# Side-chain substitutions in a minibinder against an acyl-CoA thioesterase

The surface covered on the target, an acyl-CoA thioesterase from Thermoleophilia, comprises an exposed strand edge, a neighbouring helix and several loops. A 94-residue minibinder lays its first strand along that edge and its helix against the target's helix. Structures and effects alike are computed rather than measured, each effect coming from a comparison of predicted interfaces.

Target sequence: MGIADANTAGNVHGGVIMHLCDEVAGIAAVRHSGRRVVTVAMDRMTFLLPIYTGQLVTVLATVNAAWRSSMEVGVRLQSEHVRTGETAHASTAYLTMVALDDEGRPAEVPPLAPETAEEGRRAREAQVRRDNRLAERAGIDAERART

Starting binder sequence: RKPKMVKVIVRLRGDKNIDFTLYLDPGNGKRKIEFELTFNPDEGYLELRLRDGDEDGLFRFDFPRDDFRDPRELFEFIRDFLRQLREFLARRNR

Modelled complex:
């Protein structure tokens, strides 16, 4: 039994997994926008999951909604035991990503064209999340403006 | 534009072997791009297989054999590879 292997496997998972999800989401956003993208927010990601021999980790990413220069990318992280197929962990996150032009300024993003009912719902839910973020920002700005 | 799904599968096999598969699926039956990454630390390289419809490409990236003594270093290398691929795809689509 390799003690160094167990300790190393148990300590890698948090930051590495979040970076993996960010890169996968970025690929989805690049494929939609045709532009370099940056992540400006990530929410609802709750996980600390080490990767062990005999585990299969799946990351699914899709653009849920697109606005002027930003997109919301939905990311699902799932792990399962290879031999049993049982889900060990599942988590969903939503990343806000902005497309950039060659000068590093926000660039326009093509509109998303949902085709299925499920895609339509993802877009509407993404709009709710955006509206809530904007309302929260406005409330915080108003609080900070008080004397 | 239609929603496009990206799917990544990572499997840790044994000490330092990592199998990684990336699917670029448009979600509407159109062209599918597959990336398969096999990491070979004992031989000091990784291989990327790219399938784009009927076309097939195999790319090999060499690195010094002694650079990876810690599984965390392997994951950092893979993250950097994915970042470079992301940037390549951004340039290709212009």
């Amino acid at each position: 039994m390799g003690i160094a292997d167990a300790n190393t496997a148990g300590n890698v998972h948090g930051g590495v997994i979040m970076h993996l999800c960010d890169e996968v989401a970025g690929i989805a956003a690049v494929r939609h926008s045709g532009r370099r993208v940056v992540t400006v927010a990530m929410d609802r990601m709750t996980f600390l999951l080490p990767i062990y021999t005999g585990q299969l980790v799946t990351v699914l990413a899709t653009v849920n909604a697109a606005w002027r220069s930003s997109m919301e990318v939905g990311v699902r992280l799932q792990s399962e035991h290879v031999r049993t197929g049982e889900t060990a962990h599942a988590s969903t996150a939503y990343l806000t990503m902005v497309a950039l032009d060659d000068e590093g300024r926000p660039a326009e993003v093509p509109p998303l064209a949902p085709e299925t009912a499920e895609e339509g719902r993802r877009a509407r839910e993404a709009q709710v999340r955006r509206d809530n973020r904007l309302a929260e920002r406005a409330g915080i700005d108003a609080e900070r403006a008080r004397t | 534009r239609k929603p496009k799904m990206v799917k990544v599968i990572v499997r840790l096999r044994g000490d330092k072997n990592i199998d990684f598969t990336l699917y670029l699926d448009p979600g509407n039956g159109k062209r599918k791009i597959e990336f398969e990454l096999t990491f070979n630390p004992d031989e000091g390289y990784l291989e990327l297989r790219l399938r784009d419809g009927d076309e097939d490409g195999l790319f090999r990236f060499d690195f010094p054999r002694d650079d990876f003594r810690d599984p965390r270093e392997l994951f950092e290398f893979i993250r950097d590879f994915l970042r470079q691929l992301r940037e390549f795809l951004a340039r290709r689509n212009r």

Each round substitutes binder residues in the baseline, the best design so far.

## Round 1

Applied to the starting binder, arginine 11 to tyrosine with arginine 79 to alanine is predicted to benefit binding. Tyr11 keeps its predecessor's contacts with target Leu56 and Val82 and adds Gly54; a ring plausibly suits this nonpolar patch. Ala79 retains target His19 but gives up Glu23. Binder Lys4 shifts its backbone hydrogen bond from target Thr62 to Val63. Both substitutions enter the baseline.

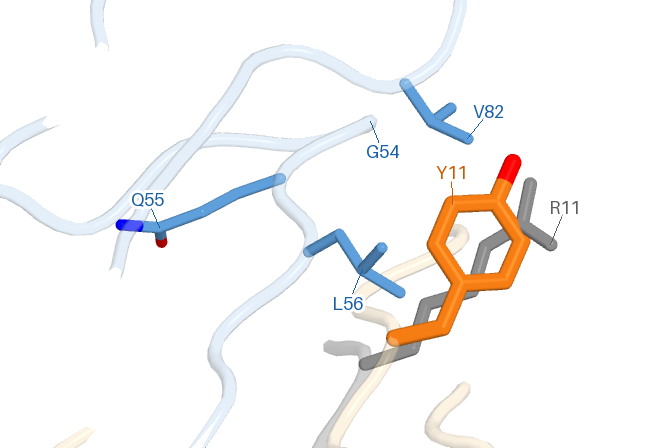
Arginine 11 to tyrosine, with the old side chain gray, the new one orange, and target Gly54, Gln55, Leu56 and Val82 blue. Here and below, any dashes link polar atoms that lie close in one sampled model; only those that persist from model to model count as bonds in the text.

## Round 2

In the modelled complex, combining arginine 1 to threonine, valine 6 to phenylalanine, lysine 7 to valine and proline 71 to tyrosine reduces affinity. Thr1 loses the hydrogen bonds to target His32, Pro111 and Ala113, Phe6 loses target Ala28, and Val7 loses target Thr58. These losses may outweigh Tyr71's new hydrogen bond to target Thr53. The baseline stands.

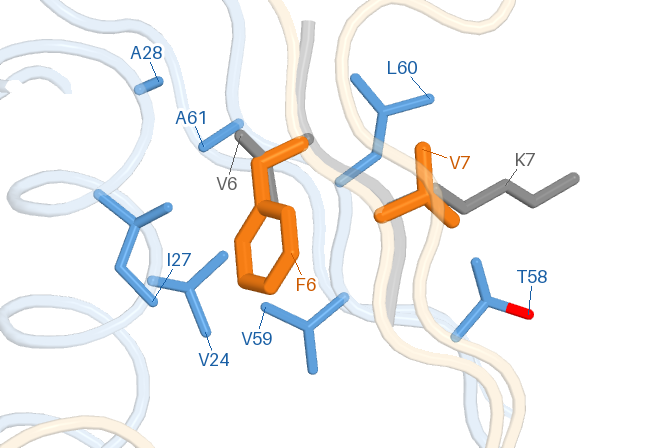
Valine 6 to phenylalanine and lysine 7 to valine, with target Val24, Ile27, Ala28, Thr58 and Leu60.

## Round 3

With lysine 2 to tryptophan, valine 6 to phenylalanine, valine 10 to tyrosine and leucine 89 to tyrosine, interaction is expected to be strongly disfavoured. The variant cannot be placed reliably on the target, so contacts offer no explanation, although aromatic rings replacing two valines may crowd the paired strands. Nothing is kept.

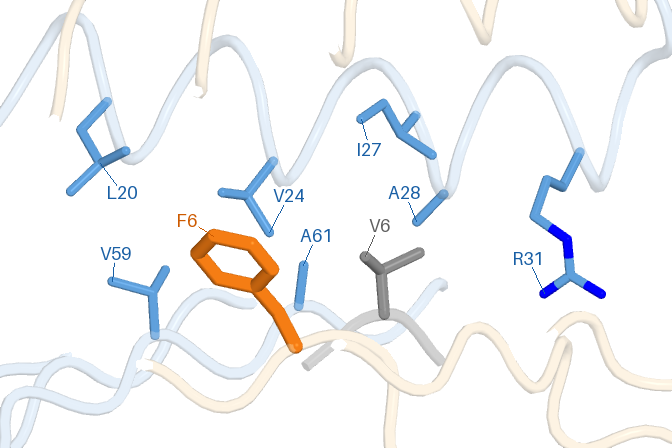
Valine 6 to phenylalanine, overlaid on the earlier design's pose, with target Val24, Ile27 and Ala28.

## Round 4

Following valine 10 to isoleucine, glycine 29 to leucine and arginine 69 to proline, the design is predicted to bind more strongly. Ile10 keeps the backbone bond to target Val57, and its longer side chain reaches target Leu20. Binder Glu76 gains a hydrogen bond to target His19. Leu29 and Pro69 make no consistent target contact but might influence the binder's loops. All three carry forward.

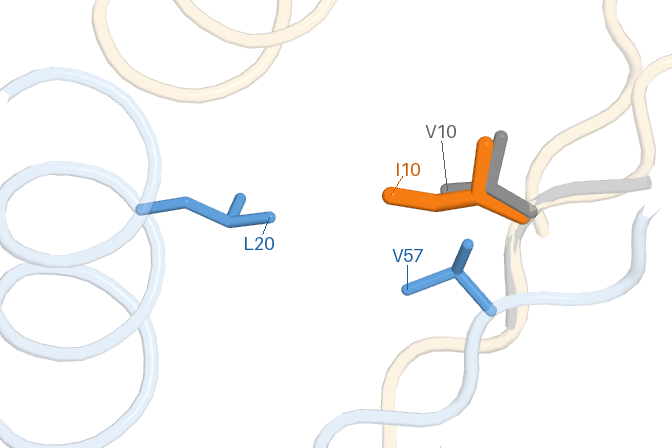
Valine 10 to isoleucine, beside target Leu20 and Val57.

## Round 5

Checked computationally, isoleucine 10 to alanine with leucine 85 to threonine looks like a step backward. Ala10 no longer reaches target Leu20, and Thr85 loses a marginal contact with target Ile27. Backbone bonds from binder Lys4 and Leu12 to target Val63 and Gln55 also disappear, suggesting that nonpolar bulk helps seat the strand. The baseline is retained.

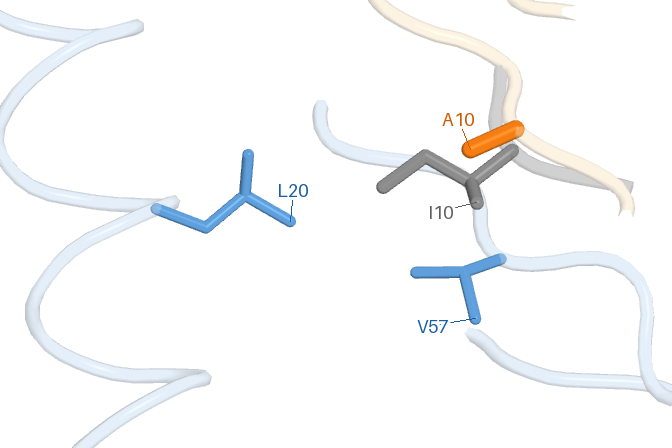
Isoleucine 10 to alanine, beside target Leu20 and Val57.

## Round 6

Applied together, methionine 5 to leucine and proline 71 to leucine are predicted to impair binding. Leu5 keeps target Leu60 but loses Thr62, while Leu71 exchanges packing against target Met1 and Ala6 for a glancing contact with Ile51. Either loss could matter, and neither substitution is adopted.

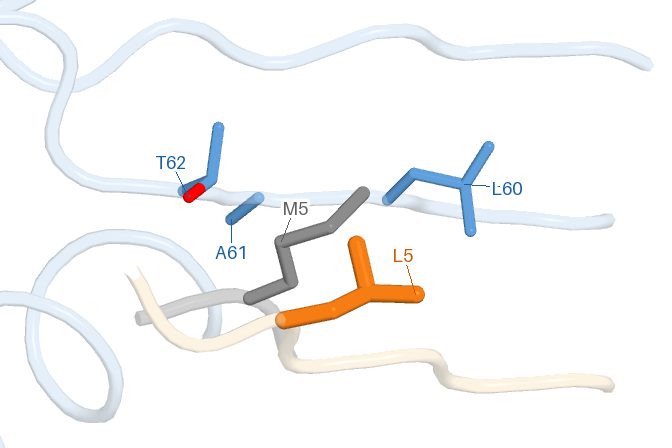
Methionine 5 to leucine, with target Leu60, Ala61 and Thr62.

## Round 7

For the bound design, the combination of arginine 1 to serine, isoleucine 9 to valine, glycine 14 to glutamate and leucine 74 to isoleucine enhances computed affinity. Ser1 gives up target His32 and Pro110 but preserves the backbone bonds to Pro111 and Ala113. Val9 still meets target Leu56, Glu14 only grazes the target, and Ile74 makes no lasting contact. The contacts leave the gain unexplained. All four join the baseline.

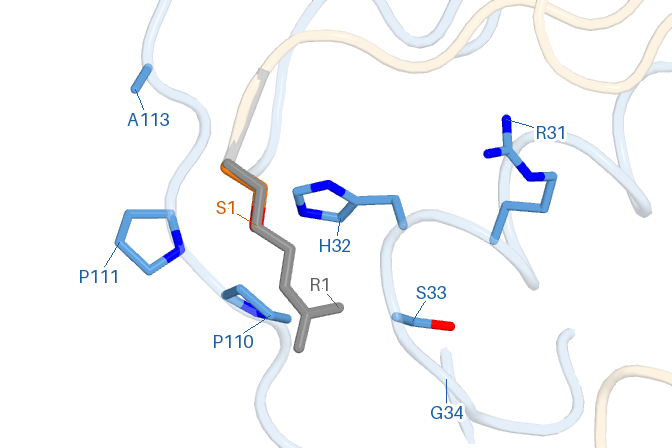
Arginine 1 to serine, with target His32, Pro110, Pro111 and Ala113.

## Round 8

Under proline 3 to arginine, valine 8 to alanine, tyrosine 23 to threonine and leucine 50 to phenylalanine, interaction is expected to be essentially unaffected. Arg3 adds hydrogen bonds to the backbone of target Val63, Asn64 and Glu119, but Ala8 loses target Val24 and binder Ser1 loses its backbone bonds, so the effects may cancel. Thr23 and Phe50 lie outside the interface. The baseline is unchanged.

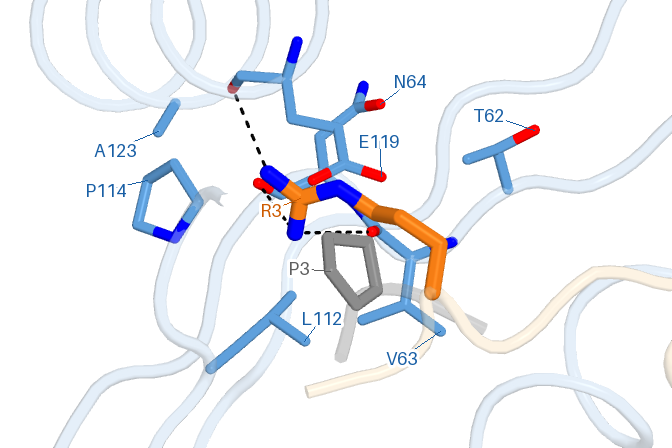
Proline 3 to arginine, with target Val63, Asn64, Leu112 and Glu119.

## Round 9

After lysine 2 to glutamate and valine 9 to isoleucine, predicted binding is about as strong as before. Glu2 loses contact with target Glu115, as like charges might, while Ile9 rests against target Leu56 just as valine does. Neither is carried forward.

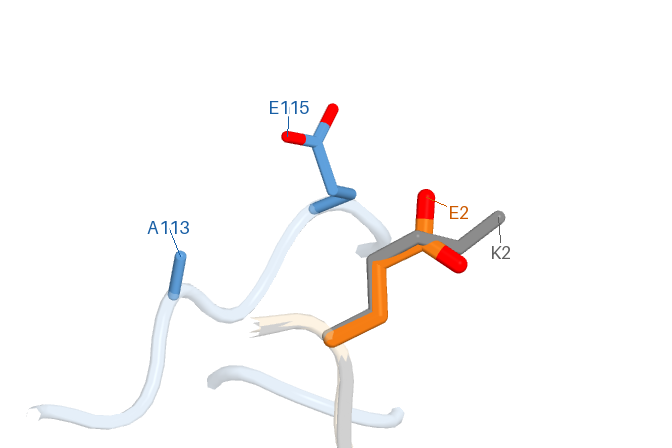
Lysine 2 to glutamate, near target Ala113 and Glu115.

## Round 10

Examined in silico, lysine 4 to arginine, valine 9 to serine, isoleucine 10 to leucine and arginine 94 to phenylalanine together appear to weaken binding. Arg4 sits near the like charge of target Arg31 and loses both His32 and the backbone bond to Val63. Ser9 only brushes target Leu56, whereas contacts at binder positions 10 and 94 change little. Repulsion and poorer packing are plausible causes, and the baseline holds.

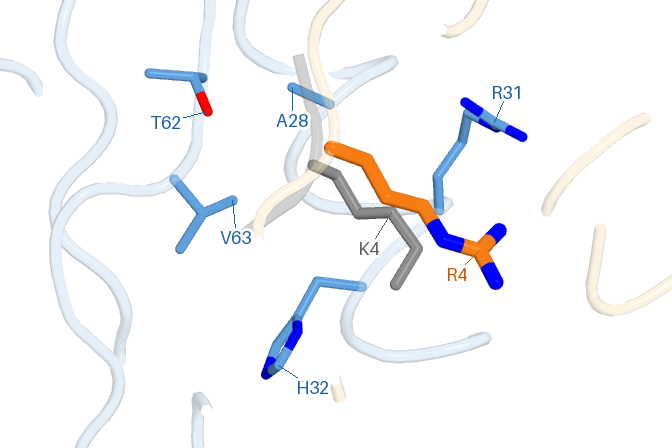
Lysine 4 to arginine, with target Arg31, His32, Thr62 and Val63.

## Round 11

Introducing leucine 12 to phenylalanine and aspartate 70 to asparagine is predicted to be beneficial for binding. Phe12 maintains contact with target Ile51 and the backbone bonds to Gly54 and Gln55, and adds Val57, perhaps filling this hydrophobic site more fully. Asn70 has no regular target contact, although the adjacent binder Pro71 gains target Ala9 and Gly10. Both substitutions are adopted.

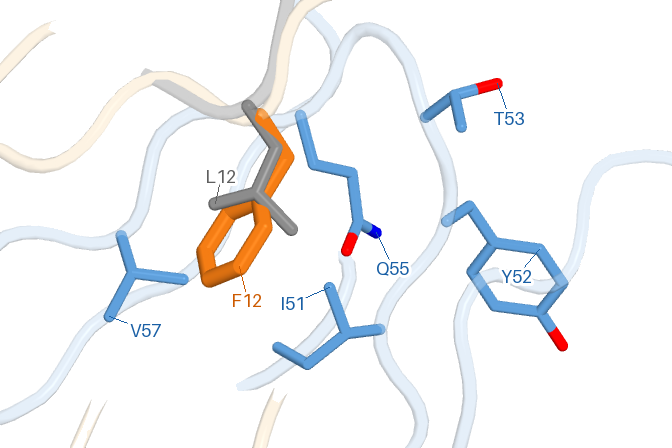
Leucine 12 to phenylalanine, with target Ile51, Gln55 and Val57.

## Round 12

Within the complex, valine 8 to alanine with arginine 13 to glutamine lowers modelled affinity. Ala8 here retains target Val24 and Val59, and Gln13 remains peripheral, so direct contacts explain little. The cost may be indirect, since binder Phe12 loses target Val57 and binder Leu24 loses its hydrogen bond to target Arg31. The pair is discarded.

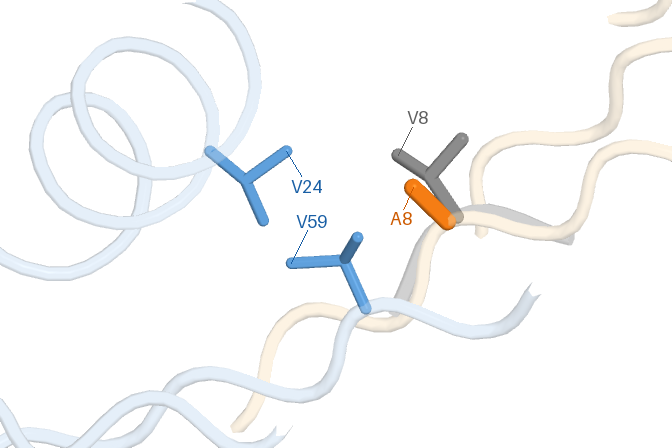
Valine 8 to alanine, beside target Val24 and Val59.

## Round 13

With phenylalanine 12 to histidine, arginine 72 to serine and isoleucine 78 to glutamate, interaction is predicted to be heavily disfavoured. His12 loses target Ile51, Val57 and the backbone bond to Gln55. Ser72 scarcely reaches target Val16, and Glu78 loses target Leu20. Polar groups are costly to bury, which probably counts against His12 and Glu78, though no substitution is isolated. The baseline stays.

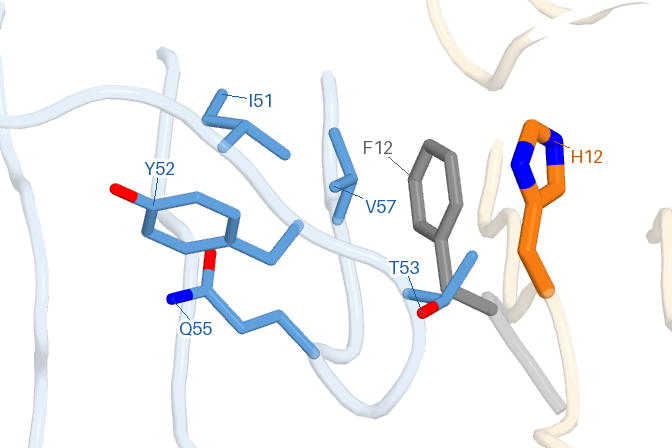
Phenylalanine 12 to histidine, with target Ile51, Gln55 and Val57.

## Round 14

Following leucine 24 to glutamate, arginine 72 to serine and asparagine 93 to serine, the design is expected to bind about as strongly as the baseline. Glu24 keeps the backbone bond to target Arg31 without packing against it. Ser72 trades target Val16 for a possibly compensating hydrogen bond to the backbone of Asn11, and Ser93 retains target Gly34. None is kept.

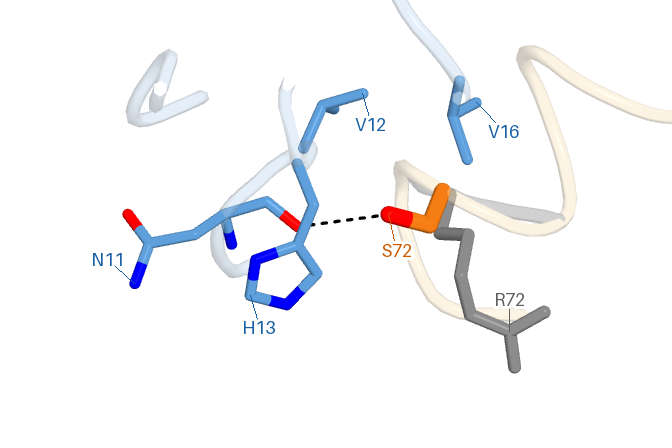
Arginine 72 to serine, near target Asn11, Val12, His13 and Val16.

## Round 15

Assessed computationally, lysine 4 to isoleucine, methionine 5 to valine and phenylalanine 75 to methionine seem to make little difference. Ile4 adds packing with target Ala28 and Val63, and Val5 preserves target Leu60 and Thr62. Met75 exchanges target Val16, Ile17, Leu20 and Leu49 for Ile51 and Val57, perhaps offsetting any gain. The baseline remains.

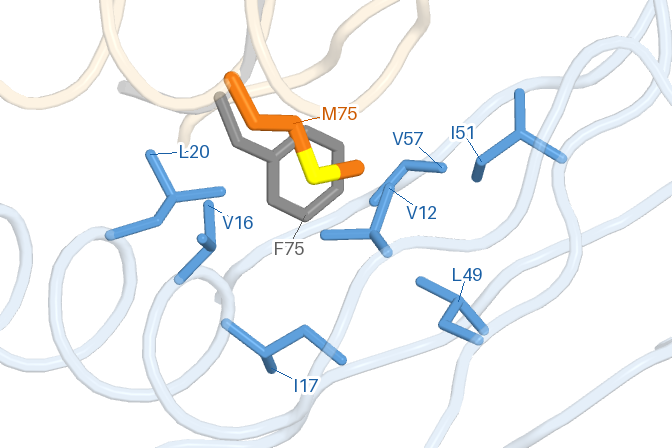
Phenylalanine 75 to methionine, with target Val12, Val16, Ile17, Leu20, Leu49, Ile51 and Val57.

## The resulting design and the target's preferences

The best design combines rounds 1, 4, 7 and 11. It is predicted to bind far better than the starting binder, with a confidently modelled interface.

Final binder sequence: SKPKMVKVVIYFREDKNIDFTLYLDPGNLKRKIEFELTFNPDEGYLELRLRDGDEDGLFRFDFPRDDFPNPREIFEFIADFLRQLREFLARRNR

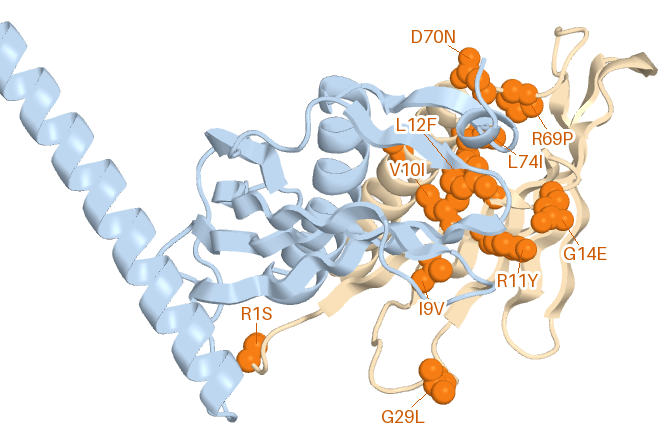
The final complex, with the target pale blue, the binder pale orange and side chains differing from the start as orange spheres.

The predictions favour a binder strand whose positions 4, 6, 8, 10 and 12 pair through the backbone with the target, from Val63 to Gly54. Nonpolar side chains suit this strand: valine at 6 and 8, isoleucine at 10 and phenylalanine at 12, with tyrosine at 11 over target Leu56. On the binder helix, Phe75, Ile78, Leu82 and Leu85 cover the hydrophobic surface around target Val16, Leu20 and Ile27, while binder Arg86 forms salt bridges with target Asp22 and Glu23.

Because substitutions always come in groups, individual preferences remain inferences. With that caveat, the predictions favour avoiding aromatic bulk at binder positions 6 and 10, alanine at 10, arginine at 4, and polar replacements at 12 and 78.